Mutating a nanobody against an Enterococcus DUF1048 protein

The target is the DUF1048 domain-containing protein from Enterococcus villorum.

Target sequence: MMFRKMIEEKKDWHAYMNRVKKLPEDYQMVYKECRKYFFKVLSVETFQMAECLQEILDLFEEGSTNGKAVLDITGKDIAAFCDGLIESQKY

Starting nanobody, numbered sequentially along the chain: QVQLVESGGGLVQAGGSLRLSCAASGFPVSKGSSHWYRQAPGKEREWVAAILRPDSITHYADSVKGRFTISRDNAKNTVYLQMNSLKPEDTAVYYCNVRLYPRPFYREEYWGQGTQVTVSS

All structures and binding effects here come from computer prediction, not from laboratory measurement.

What happens with leucine in place of the nanobody's Val29 and aspartate in place of Pro102? Val29, in CDR1, has no stable contact with the target, and Pro102, in CDR3, only grazes the target's Phe47.

Prediction: binding is stronger, and this mutant becomes the incumbent. Neither new residue adds a contact, but the nanobody's Arg99 gains a salt bridge to the target's Asp58, and Tyr101 now reaches the target's Glu51. CDR3 may be settling into a better fit.

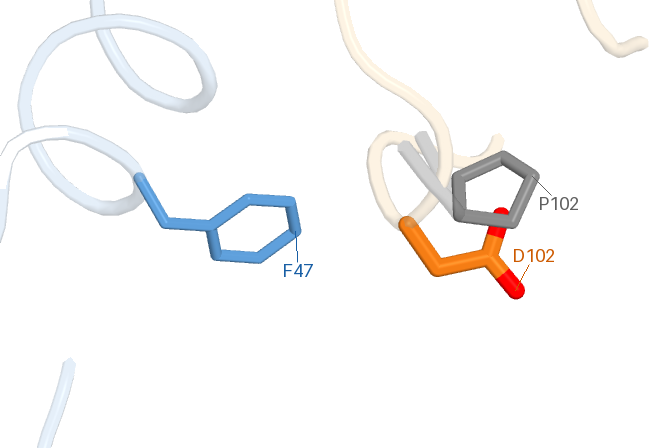
Aspartate in place of Pro102 near Phe47, with the old side chain gray, the new one orange and target residues blue. Dashes in these pictures mark polar contacts in a single prediction; the text goes by what most predictions agree on, which may be fewer bonds.

How about asparagine in place of Leu52 and glutamine in place of Tyr101? Leu52, in CDR2, rests on the target's Glu55. Tyr101 lies against the target's Glu51, Gln54, Glu55 and Asp58, hydrogen-bonding to the last.

Prediction: the mutant badly underperforms in silico and has no reliable docked structure. Small amides probably cannot cover this helix as the leucine and aromatic ring do.

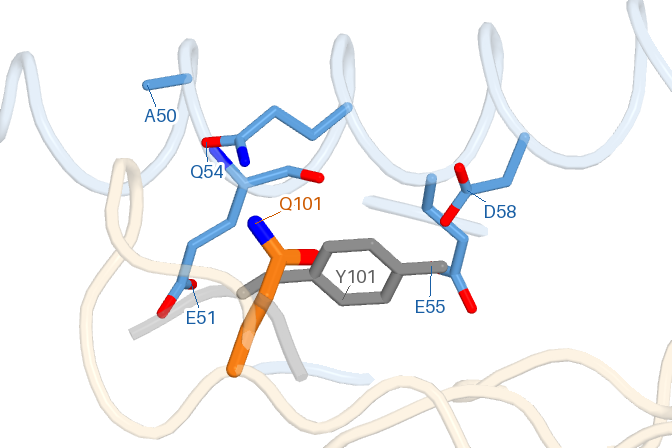
Glutamine in place of Tyr101, overlaid on the earlier pose beside target Glu51, Gln54, Glu55 and Asp58.

Does glutamate in place of Pro54 help, alongside asparagine in place of Tyr101? The CDR2 proline sits against the target's Gly84, Leu85 and Ser88, while the tyrosine covers the stretch from Glu51 to Asp58.

Prediction: binding is far weaker, and the model cannot place the nanobody with confidence. Losing the ring could be responsible, as could adding negative charge near an acidic surface.

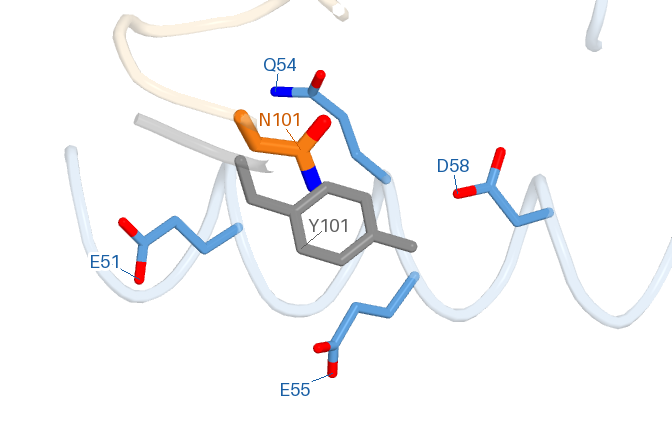
Asparagine in place of Tyr101, with target Glu51, Gln54, Glu55 and Asp58.

What of proline in place of Leu52 and tryptophan in place of Tyr106? These contact the target's Glu55 and Asp12, respectively.

Prediction: this pair falls well short of the incumbent in silico. Pro52 touches the target's Glu55 and Leu59, and Trp106 keeps Asp12 while making a backbone hydrogen bond to Gln54. However, the nanobody's Arg53 and Ile57 lose packing against the target's Glu51 and Leu85, so proline may be distorting CDR2.

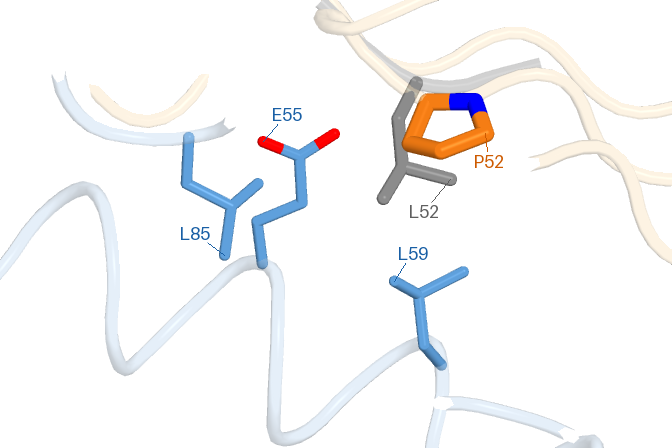
Proline in place of Leu52, with target Glu55, Leu59 and Leu85.

Where do alanine in place of Tyr101 and asparagine in place of Phe105 lead? Tyr101 holds the patch around the target's Asp58. Phe105, also in CDR3, nestles against the target's Asp12, Trp13 and Tyr16, and its backbone hydrogen-bonds to Gln54.

Prediction: binding is much weaker, with no trustworthy pose. Removing both rings probably leaves too little surface to bury.

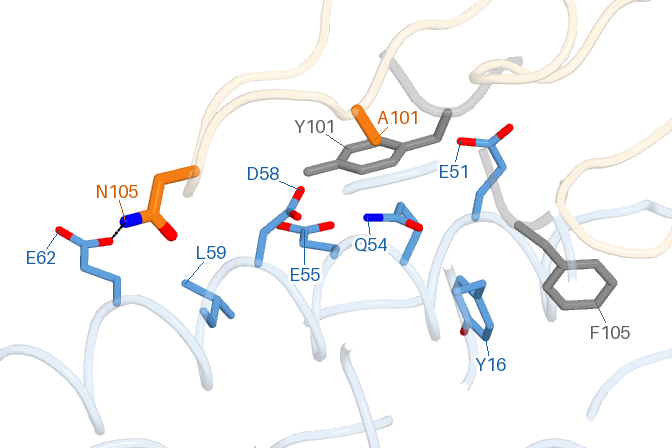
Alanine in place of Tyr101 and asparagine in place of Phe105, with target residues including Tyr16, Gln54 and Asp58.

What about lysine in place of Arg53 and tyrosine in place of Pro104? Arg53 forms salt bridges with the target's Glu51 and Glu55 and touches Gln89. Pro104 leans on the target's Phe47.

Prediction: the mutant underperforms by a wide margin in silico. Lys53 keeps the Glu51 bridge and hydrogen-bonds to Gln89, but loses the Glu55 bridge. Tyr104 leaves Phe47, and the nanobody's Arg103 and Phe105 let go of the target's Asp12. The bulky tyrosine may be rearranging CDR3, though lysine could share the blame.

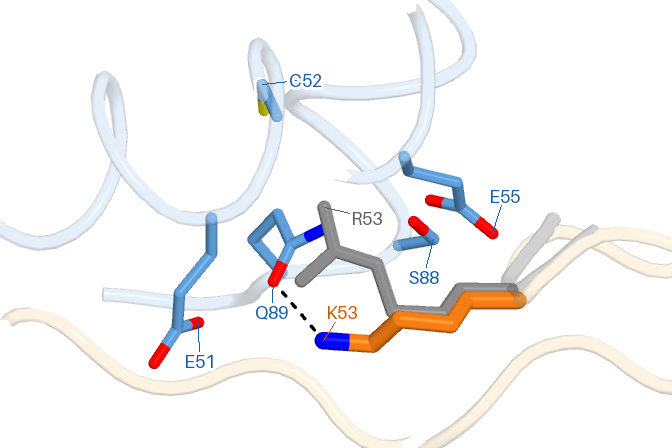
Lysine in place of Arg53, with target Glu51, Glu55 and Gln89.

How does the nanobody fare with asparagine in place of Arg53 and serine in place of Arg103? The first arginine pairs with the target's Glu51 and Glu55, the second with its Asp12.

Prediction: binding is far weaker, and the docking is uncertain. Short, neutral side chains cannot form salt bridges, a likely cost on such an acidic face.

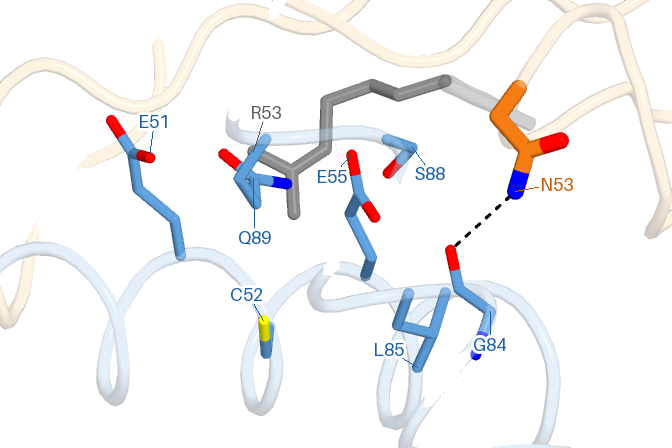
Asparagine in place of Arg53, with target Glu51, Glu55 and Gln89.

Is anything gained from isoleucine in place of Ser33 and valine in place of Phe105? Ser33, in CDR1, sits against the target's Glu55, and Phe105 meets its Asp12, Trp13 and Tyr16.

Prediction: the mutant heavily underperforms in silico, without a dependable pose. Isoleucine may crowd Glu55, while valine, though hydrophobic, may be too short to reach the target's aromatic residues.

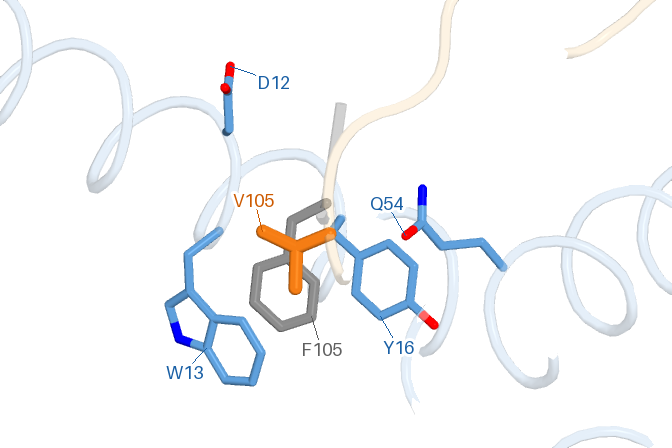
Valine in place of Phe105, overlaid on the earlier pose beside target Asp12, Trp13 and Tyr16.

What if those positions take aspartate in place of Ser33 and asparagine in place of Phe105? The contacts at stake are again the target's Glu55 and its Trp13 patch.

Prediction: binding is much weaker, and no convincing complex emerges. Aspartate would face a like charge, and asparagine is probably a poor partner for aromatic rings.

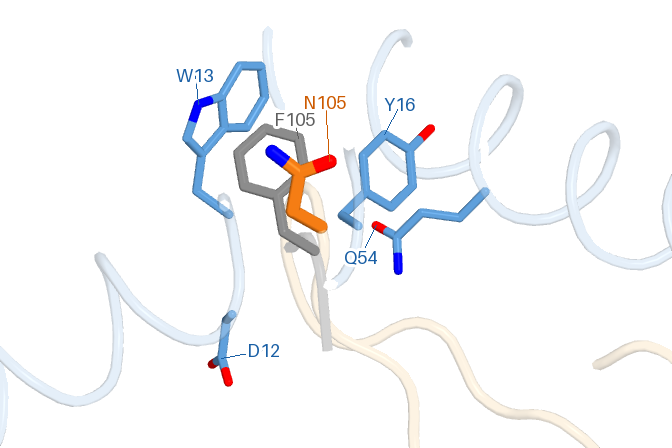
Asparagine in place of Phe105, overlaid on the earlier pose beside target Asp12, Trp13 and Tyr16.

What follows from tryptophan in place of Asp102 and leucine in place of Arg103? Asp102 only brushes the target's Phe47, while Arg103 pairs with its Asp12.

Prediction: this mutant greatly underperforms the incumbent in silico, and its placement is unreliable. Leucine cannot keep the salt bridge, and tryptophan may disturb the loop.

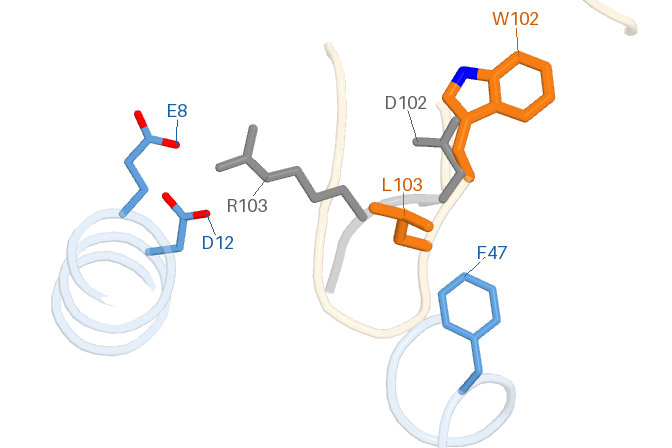
Tryptophan in place of Asp102 and leucine in place of Arg103, overlaid on the earlier pose beside target Asp12 and Phe47.

How does CDR2 respond to proline in place of Arg53 and valine in place of Ile57? Besides its salt bridges, Arg53 makes a backbone hydrogen bond to the target's Glu55. Ile57 touches the target's Phe81 and Leu85.

Prediction: binding is far weaker, with no credible pose. Proline has neither a charge nor a backbone NH, which plausibly matters more than shortening Ile57.

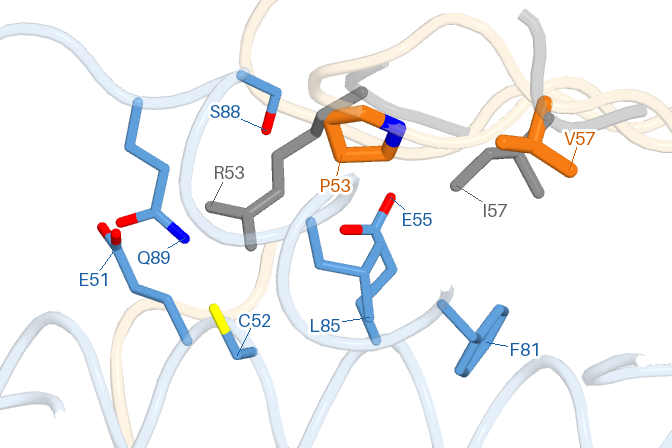
Proline in place of Arg53 and valine in place of Ile57, overlaid on the earlier pose beside target Glu51, Glu55, Phe81 and Leu85.

And tyrosine in place of Arg53, with aspartate in place of Tyr101? Both original residues contact the target's Glu51 and Glu55.

Prediction: the mutant underperforms severely in silico and cannot be docked with confidence. Removing a positive charge and adding a negative one likely makes this acidic helix repel the nanobody.

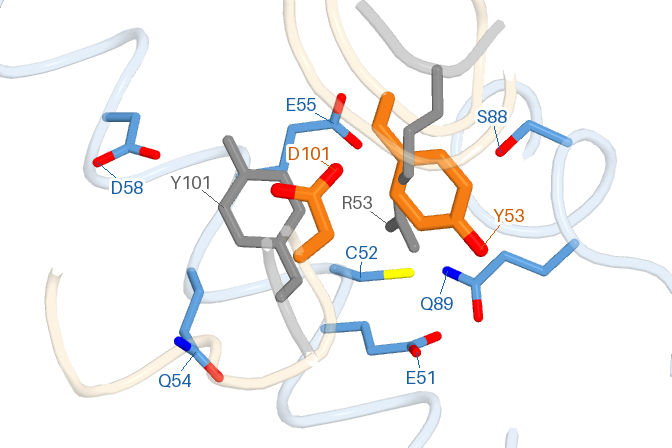
Tyrosine in place of Arg53 and aspartate in place of Tyr101, overlaid on the earlier pose beside target Glu51, Glu55 and Asp58.

What comes of threonine in place of Pro28 and serine in place of Pro54? Pro28, in CDR1, has no lasting target contact, whereas Pro54 meets the target's Gly84, Leu85 and Ser88.

Prediction: the mutant outperforms the incumbent in silico and replaces it. Thr28 stays clear of the target, Ser54 only skims Gly84 and Ser88, and Phe105 loses its contact with the target's Asp12. The contacts do not explain the gain, but Pro54 appears dispensable.

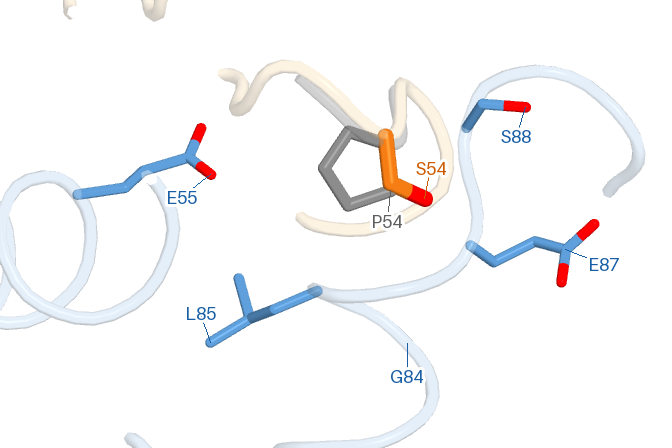
Serine in place of Pro54, with target Gly84, Leu85 and Ser88.

What does lysine in place of Arg99 do alone? This CDR3 arginine lies against the target's Asp58 and forms salt bridges with it and Glu62.

Prediction: binding is stronger, so Lys99 joins the incumbent. It still touches Asp58 but loses the salt bridges, and Tyr106 gives up a backbone hydrogen bond to the target's Gln54. Meanwhile, the nanobody's Arg107 gains a bridge to the target's Glu61. That may compensate, though the contacts offer no clear explanation.

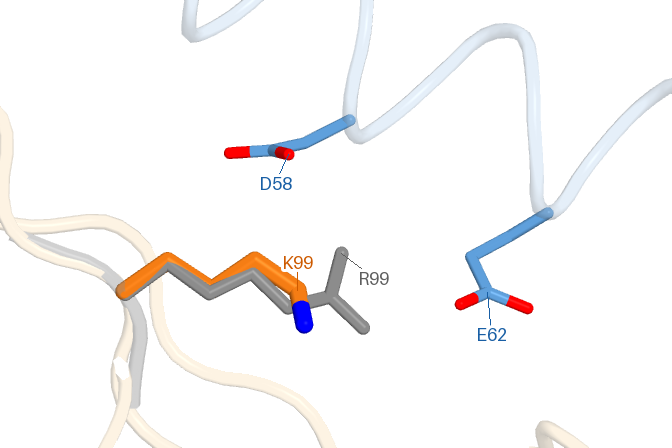
Lysine in place of Arg99, with target Asp58 and Glu62.

How do aspartate in place of Ser33 and lysine in place of Tyr106 perform together? The serine contacts the target's Glu55, and the tyrosine its Asp12.

Prediction: binding is much weaker, and the pose is doubtful. Lysine might seem to suit Asp12, but Asp33 probably repels Glu55, and losing the ring may also hurt.

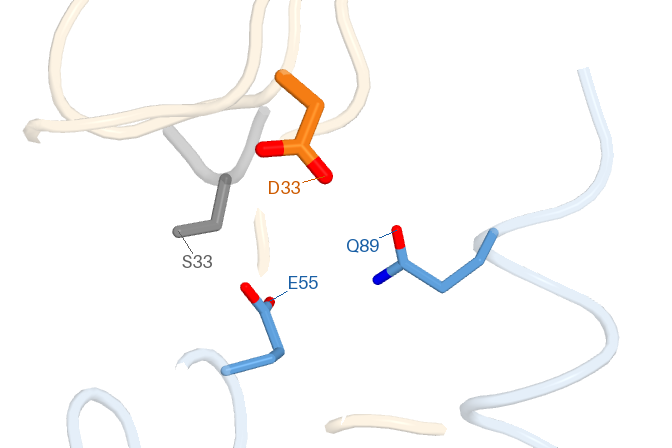
Aspartate in place of Ser33, with target Glu55 and Gln89.

What results from glycine in place of Asp102 and leucine in place of Arg107? Asp102 just grazes the target's Phe47. Arg107 pairs with the target's Glu61 and lies against its Arg19 despite their like charges.

Prediction: the mutant underperforms sharply in silico, with no settled pose. Leucine would remove the repulsion but also the salt bridge, and glycine may loosen CDR3.

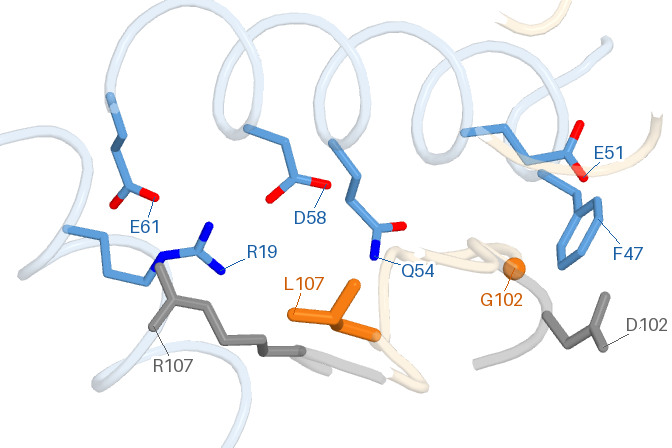
Glycine in place of Asp102 and leucine in place of Arg107, overlaid on the earlier pose beside target Arg19, Phe47 and Glu61.

The best design carries Thr28, Leu29, Ser54, Lys99 and Asp102. Its interface is modelled with confidence, and its predicted binding is far stronger than that of the starting nanobody.

Final sequence: QVQLVESGGGLVQAGGSLRLSCAASGFTLSKGSSHWYRQAPGKEREWVAAILRSDSITHYADSVKGRFTISRDNAKNTVYLQMNSLKPEDTAVYYCNVKLYDRPFYREEYWGQGTQVTVSS

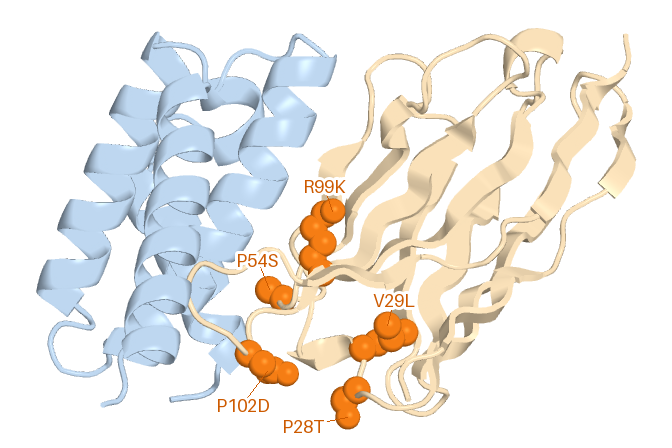
The final complex, with the target pale blue, the nanobody pale orange and the changed side chains as orange spheres.

For this target, the predictions favor positive charges facing its acidic residues: Arg53 at Glu51 and Glu55, Arg103 at Asp12, Arg107 at Glu61 and lysine at position 99 beside Asp58. They also favor aromatic rings, with Tyr101 across the Glu51 to Asp58 stretch and Phe105 against the target's Trp13 and Tyr16. The nanobody's small Ser33 and hydrophobic Leu52 flank the target's Glu55, and its Pro104 rests on Phe47. The framework's Tyr37, Trp47 and Asp62, never mutated here, hold the target's Glu62, Asn66 and Lys68.

The predictions argue against shrinking those rings, neutralizing those arginines, placing acids near the target's Glu55 or putting proline at nanobody positions 52 and 53. Apart from Lys99, every mutation came in a pair, so these preferences are inferences. The predicted gains come from peripheral positions and one conservative swap, with the central contacts largely preserved.